How can a small protein grip a surface where greasy side chains lie among charged ones? It has to cover the nonpolar patches without burying a charge that has no partner. The target here is a HEPN domain-containing protein from Alphaproteobacteria, possibly just one domain of it, and the site is mostly helical. The binder is a 63-residue minibinder with two helices. All structures and binding outcomes below are computed predictions, not laboratory measurements.

Target sequence: MPDVSLAKELIATAQTLVHAKGKRKPKQADLRRAVSTAYYAVFHALARVGADSLVGTSKSARPNRAWVEVYRSLDHGSAKTACQAATNISFPQGIKNFADAFVQLQNARHEADYNPMIRLNKMDTLSYIALAEDGINTLNDQNQNDKRAFAVWVLMSSKGVQQARNWSKRGNIRTLT

Starting binder: MLSEDERKSIKLWLAIFKRAKKKFQKYLNNDFSSSSSGGSRSIAAKFEKELERLIKELEEALE

Predicted structure:
């Protein structure tokens, strides 16, 4: 994975899409893509925080295969569910604010990608980009132990971890027979 | 029996979770590094315990 934050690059891309026509009205397709891109920015920010907080940040010292495995283990559905449920856990408000932004952005992305009847305007689209950027900054600024706890929470429901747990159950049953 | 690929995956997640658990334990054992936030210590203790349970579950599968 590159050292440059993919999340920051995706925010910049979303801004470029909104302003692609300069002073002329943005295309609806560009606004829809900008919203989707803003969501992917928070998704990659969460994946990066997960890999960094569970494995480590130093490229020379961290086990790279484990870092990539954590990063790739995040999936859209389980991440949304974990973020929705985060309010039931005593996480700090900054973590909860990111989780709320994640859910809002995923919902907005779903509408932008799949609902032919919505009409986005420039200001609402810029508001989604700001929500994503603020969420990313808030998450990155959290205490390392809080980020690590949140990462564990999100990843425990992920498909990768659930698959390992399912294999573990099969192994335990077989050793009893 | 677990396949070789399944065992490798479990071992990889074990390494990841053990690494995270040690970081929580280090934080919880240091009286001076986090005295400003009782909430953060409570959360760290909760997830250290959850990791311990998960680690045991995965280790038993490899036995």

Each trial mutates the baseline, meaning the best design so far, and is compared with it. Mutations come in pairs, so an outcome belongs to both.

## Trial 1

What happens when binder helix 1 takes p.Leu12Ile and p.Ala20Glu?

Result: Predicted binding is reduced, and the baseline stays. Ile12 keeps leucine's contacts with target Ala66 and Glu69 and adds Arg65. Glu20 forms a salt bridge with target Arg148, which alanine only grazes, but also lies against target Leu54 and Val152. Placing a charge in these greasy surroundings may cost more than the bridge returns.

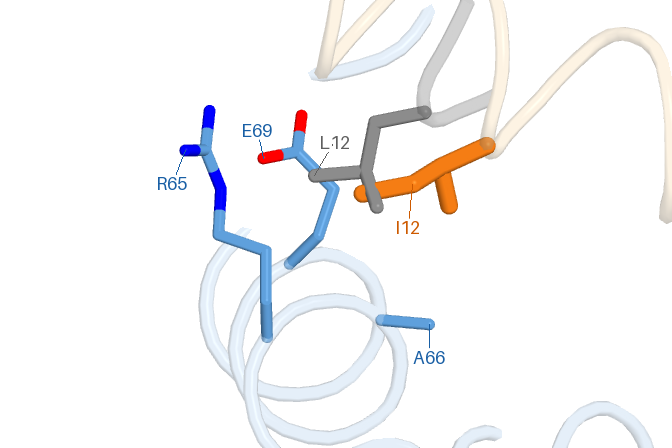
The p.Leu12Ile mutation beside target Arg65, Ala66 and Glu69, with the old side chain gray, the new one orange and target residues blue. Throughout, dashed lines are the polar contacts of just the one model drawn; the description keeps to bonds found in a majority of the models.

## Trial 2

How do p.Lys23Leu in helix 1 and p.Phe47Leu in helix 2 fare?

Result: The design comes out ahead in the prediction, and both mutations enter the baseline. Leu23 still rests on target Arg148, without lysine's positive charge, so relief of repulsion is a plausible gain. Leu47 gives up phenylalanine's contact with target Phe91 but still fits against Ala149, Val152 and Trp153.

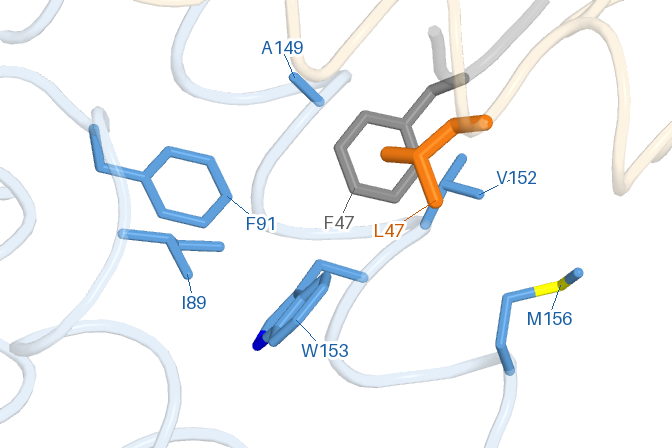
The p.Phe47Leu mutation with target Phe91, Ala149, Val152 and Trp153.

## Trial 3

What follows from p.Ile10Met and p.Tyr27Gly, both in helix 1?

Result: This is a much poorer predicted binder, and it is dropped. Met10 touches target Trp167 just as isoleucine does, while Gly27 loses most of tyrosine's contact with target Asn145. Glycine also tends to destabilize helices, which may contribute.

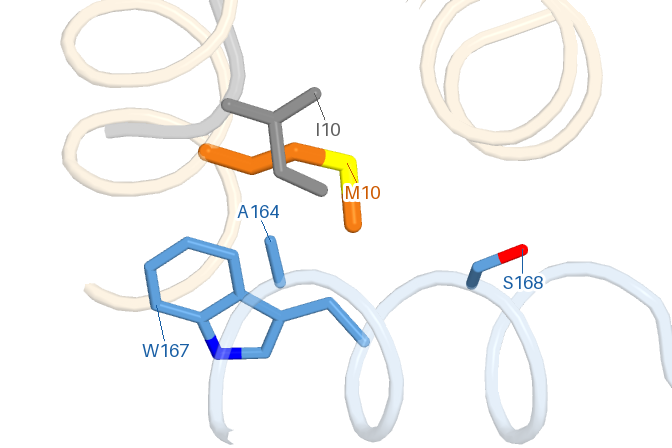
The p.Ile10Met mutation near target Ala164, Trp167 and Ser168.

## Trial 4

What is the effect of p.Glu6Leu in helix 1 with p.Glu57Lys in helix 2?

Result: The pair is predicted to be very harmful and is not kept. Leu6 stays against target Trp167 but loses the hydrogen bond to it and the salt bridge to Arg170. Lys57 gives up a bridge to target Arg165 and finds no lasting partner. The added positive charge may suit this arginine-rich region poorly.

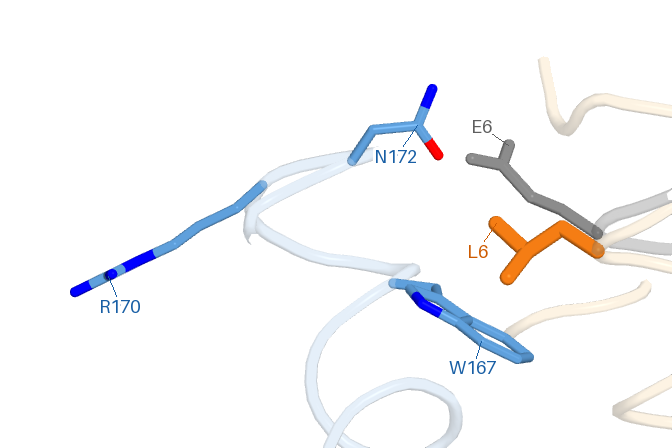
The p.Glu6Leu mutation beside target Trp167, Arg170 and Asn172.

## Trial 5

How does helix 2 respond to p.Ile43Glu and p.Glu50Asp?

Result: Predicted binding falls sharply, so the baseline stands. Ile43 lies across target Ile89, Ser90 and Phe91, whereas Glu43 retains only Ile89, and the binder shifts on the target. Position 50 has little contact before or after. A carboxylate on a largely hydrophobic loop is the likelier problem.

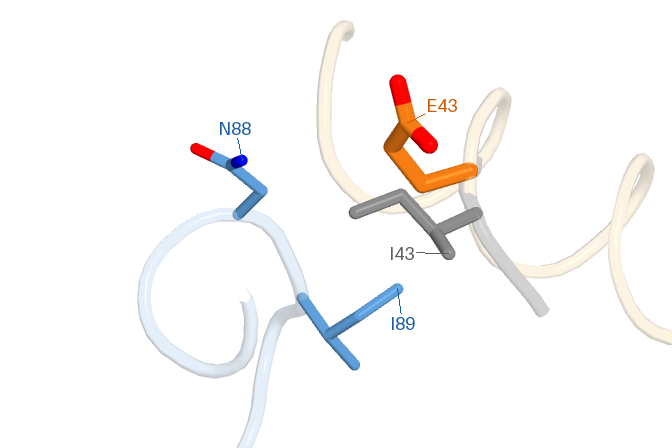
The p.Ile43Glu mutation near target Asn88 and Ile89, with the old binder laid onto the new pose.

## Trial 6

What do p.Ile10Asn and p.Trp13His do in helix 1?

Result: The design comes out far behind in the prediction and is discarded. Its placement is too uncertain for new contacts to be read. In the baseline, Ile10 leans on target Trp167, while Trp13 hydrogen-bonds to target Glu69 and covers Val70, Ser73, Val161 and Ala164. Smaller, more polar replacements probably cannot fill that space.

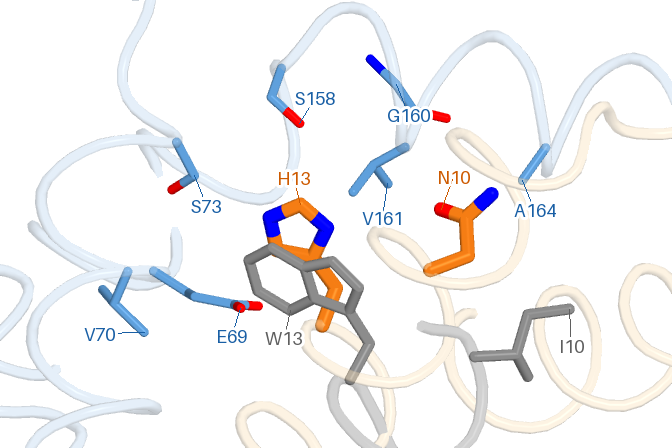
The p.Trp13His and p.Ile10Asn mutations, with target residues including Glu69, Val70, Val161 and Ala164.

## Trial 7

What happens with p.Trp13Leu in helix 1 and p.Ile43Val in helix 2?

Result: This is a poorer predicted binder, and neither mutation is kept. Leu13 reaches only target Val161 and cannot donate tryptophan's hydrogen bond to Glu69. Val43 holds target Ser90 and Phe91 but loses Ile89. Hydrophobicity alone seems insufficient at position 13.

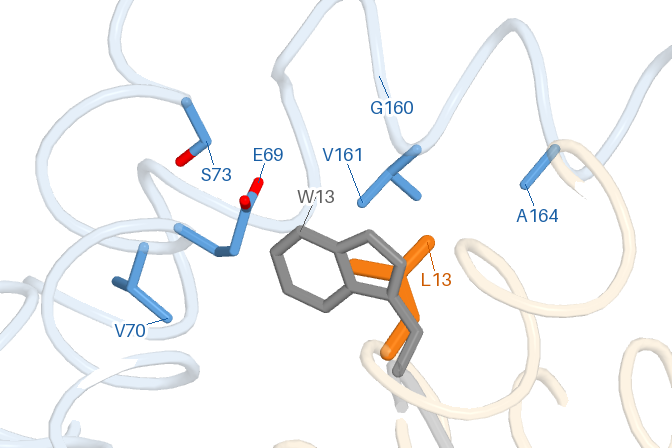
The p.Trp13Leu mutation among target Glu69, Val70, Ser73 and Val161.

## Trial 8

How do the isomer swaps p.Leu12Ile and p.Leu47Ile, one per helix, fare?

Result: Predicted binding is greatly reduced, leaving the baseline in place. Ile12 has the same partners as leucine. Ile47 keeps target Ala149 and Val152 but loses Trp153, which both leucine and phenylalanine reach. Branching next to the backbone may fit poorly and is less favorable in helices, though these small contact changes hardly explain so large a drop.

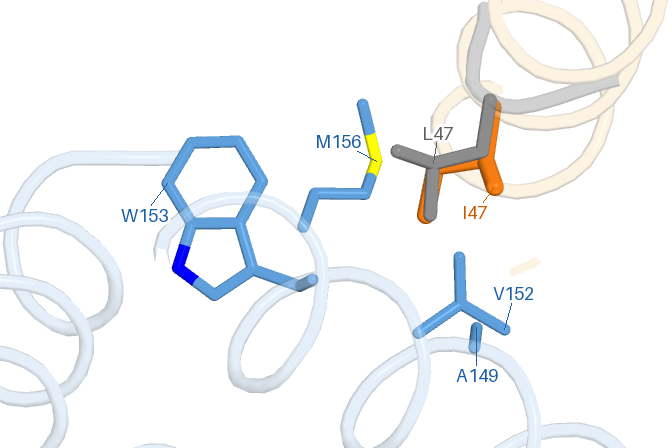
The p.Leu47Ile mutation with target Ala149, Val152, Trp153 and Met156.

## Trial 9

What comes of p.Ile16Ala in helix 1 with p.Glu57Asn in helix 2?

Result: Predicted binding is essentially unchanged, and the baseline stays. Ala16 keeps target Leu54 but loses Ala66 and Val70, while binder Phe17 and Arg19 gain contact with target Leu54, perhaps compensating. Asn57 loses the bridge to target Arg165 and only brushes Ser168 and Asn172. That bridge appears dispensable, so its loss alone is unlikely to explain trial 4.

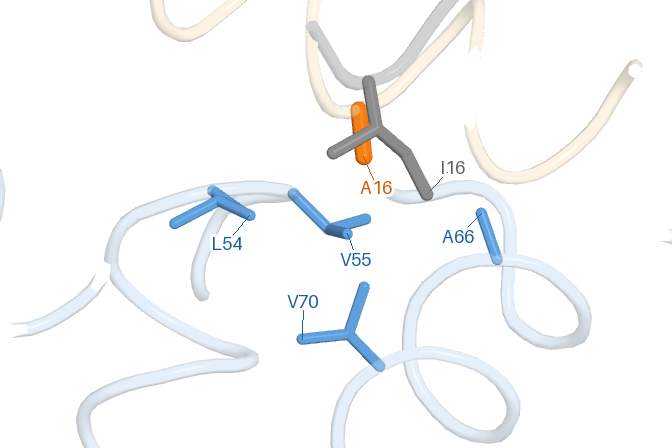
The p.Ile16Ala mutation near target Leu54, Val55, Ala66 and Val70.

## Trial 10

What is the outcome of p.Arg19His in helix 1 and p.Leu54Tyr in helix 2?

Result: The mutations are predicted to be strongly harmful together and are dropped. His19 loses arginine's hydrogen bond to the backbone of target Leu54. Binder Tyr54 keeps target Met156 and Arg165, adds Val161 and hydrogen-bonds to Arg165. The lost backbone bond or an awkward fit of the ring may outweigh those additions.

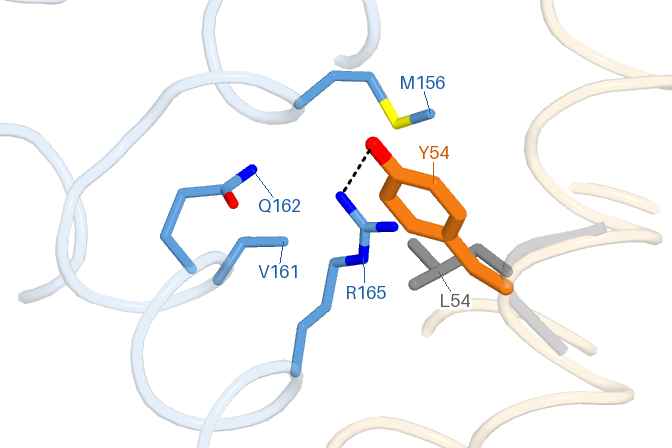
The p.Leu54Tyr mutation beside target Met156, Val161 and Arg165.

## Trial 11

How do p.Phe24Ile in helix 1 and p.Leu54Ser in helix 2 compare with the baseline?

Result: They come out far behind in the prediction and are not kept. Ile24 retains target Val152 but loses the ring's contacts with Arg148 and Ala149. Ser54 trades packing against target Met156 and Arg165 for a hydrogen bond to Arg165. As with tyrosine, that bond does not rescue the design, suggesting that nonpolar fit matters more here.

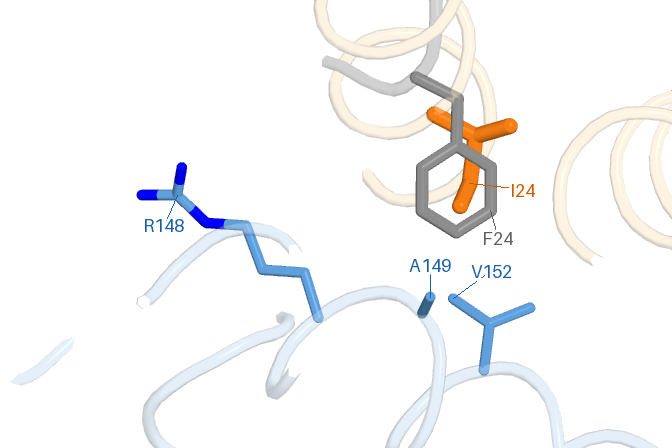
The p.Phe24Ile mutation with target Arg148, Ala149 and Val152.

## Trial 12

What happens with p.Ser9Lys in helix 1 and p.Leu58Phe in helix 2?

Result: Predicted binding is improved, and both mutations join the baseline. Lys9 replaces serine's hydrogen bond to target Glu69 with a salt bridge and packing, while staying against Trp167. Phe58 settles onto target Ala164, Arg165 and Ser168, a surface that leucine scarcely reaches. Charge pairing, fuller coverage or both could explain the gain.

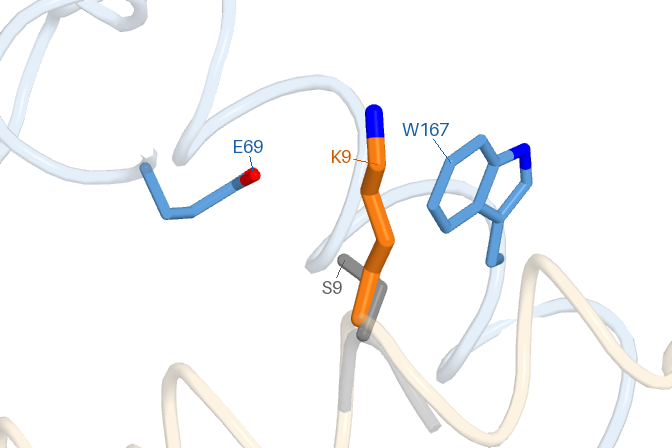
The p.Ser9Lys mutation beside target Glu69 and Trp167.

## Trial 13

What do p.Lys8Glu in helix 1 and p.Ile43Val in helix 2 do?

Result: The pair is predicted to be harmless but no better, so the baseline remains. Glu8 forms a salt bridge with target Arg65, where lysine has no stable contact. Val43 keeps target Ile89, Ser90 and Phe91. Valine's apparent acceptability here points to the tryptophan replacement as the main cost in trial 7.

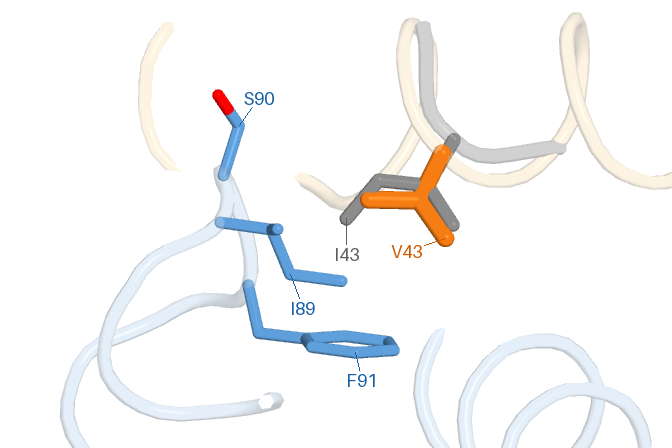
The p.Ile43Val mutation against target Ile89, Ser90 and Phe91.

## Trial 14

How do p.Glu6Phe in helix 1 and p.Ala61Leu in helix 2 fare?

Result: The design comes out behind in the prediction and is set aside. Phe6 touches target Ala164 in place of Trp167 and Arg170. Leu61 adds target Ala164 and Trp167 to its Ser168 contact but loses a backbone hydrogen bond to Asn172. Binder Lys9 and Ile10 both lose target Trp167, suggesting that the added bulk disturbs the packing around it.

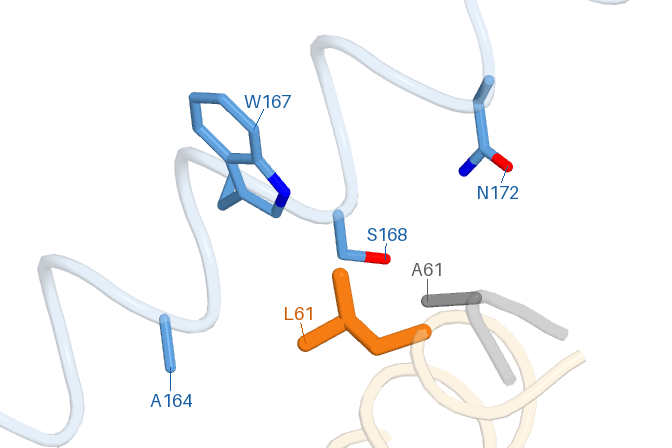
The p.Ala61Leu mutation near target Ala164, Trp167, Ser168 and Asn172.

## Trial 15

What follows from p.Lys8Glu in helix 1 with p.Ala44Tyr in helix 2?

Result: Predicted binding stays about level, and the baseline is retained. This time Glu8 finds no steady partner. Unlike alanine, Tyr44 reaches the target, lying against Asn145 and Ala149 and hydrogen-bonding to Asn145 and Asp146. Binder Ser40 loses its own bond to target Asp146, so the new contacts may partly replace old ones.

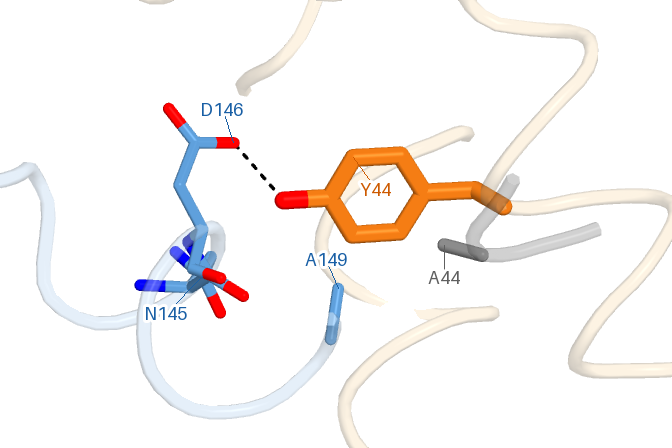
The p.Ala44Tyr mutation with target Asn145, Asp146 and Ala149.

## Trial 16

What is the effect of p.Glu6Gln in helix 1 and p.Glu50Lys in helix 2?

Result: The prediction shows no clear change, and the baseline holds. Gln6 stays against target Trp167 but loses the hydrogen bond to it and the bridge to Arg170. Lys50 touches target Met156, as glutamate does. Binder Lys9 also loses its bridge to target Glu69, so neither bridge appears essential.

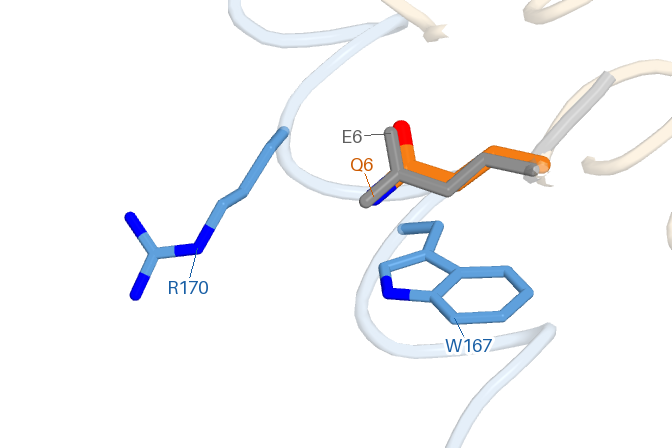
The p.Glu6Gln mutation beside target Trp167 and Arg170.

## What this target wants

The best design is the baseline from trial 12, carrying p.Ser9Lys, p.Lys23Leu, p.Phe47Leu and p.Leu58Phe. It is a better predicted binder than the start, with a confidently modelled interface.

Final binder: MLSEDERKKIKLWLAIFKRAKKLFQKYLNNDFSSSSSGGSRSIAAKLEKELERLIKEFEEALE

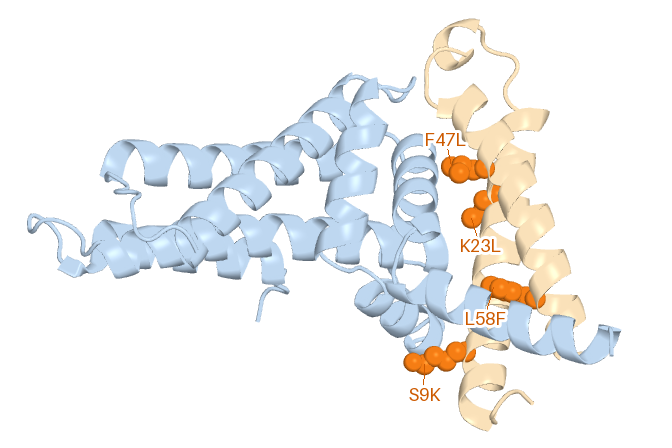
The whole final complex, with the target pale blue, the binder pale orange and side chains that differ from the start as orange spheres.

Paired mutations leave single-position preferences tentative. On binder helix 1, the predictions favor tryptophan at 13, spanning target Glu69, Val70 and Val161, with leucine at 12 and lysine at 9 beside Glu69. Around target Trp167, they favor isoleucine at 10 and glutamate or glutamine at 6. Arg19, Leu23, Phe24 and Tyr27 carry the rest of this helix's interface, with an uncharged residue at 23 facing target Arg148.

On helix 2, they favor isoleucine or valine at 43 against the target's Ile89–Phe91 loop, leucine at 47 reaching Trp153, leucine at 54 against Met156, and phenylalanine at 58 over Ala164 and Arg165. Binder positions 8, 16, 44, 50 and 57 accept some substitutions.

The predictions argue against charges at 20 or 43, smaller residues at 13, 24 or 27, isoleucine at 12 or 47, lysine at 57, and large hydrophobic residues at 6 and 61. Overall, they favor well-fitted nonpolar packing, for which an extra hydrogen bond or salt bridge seems a poor substitute.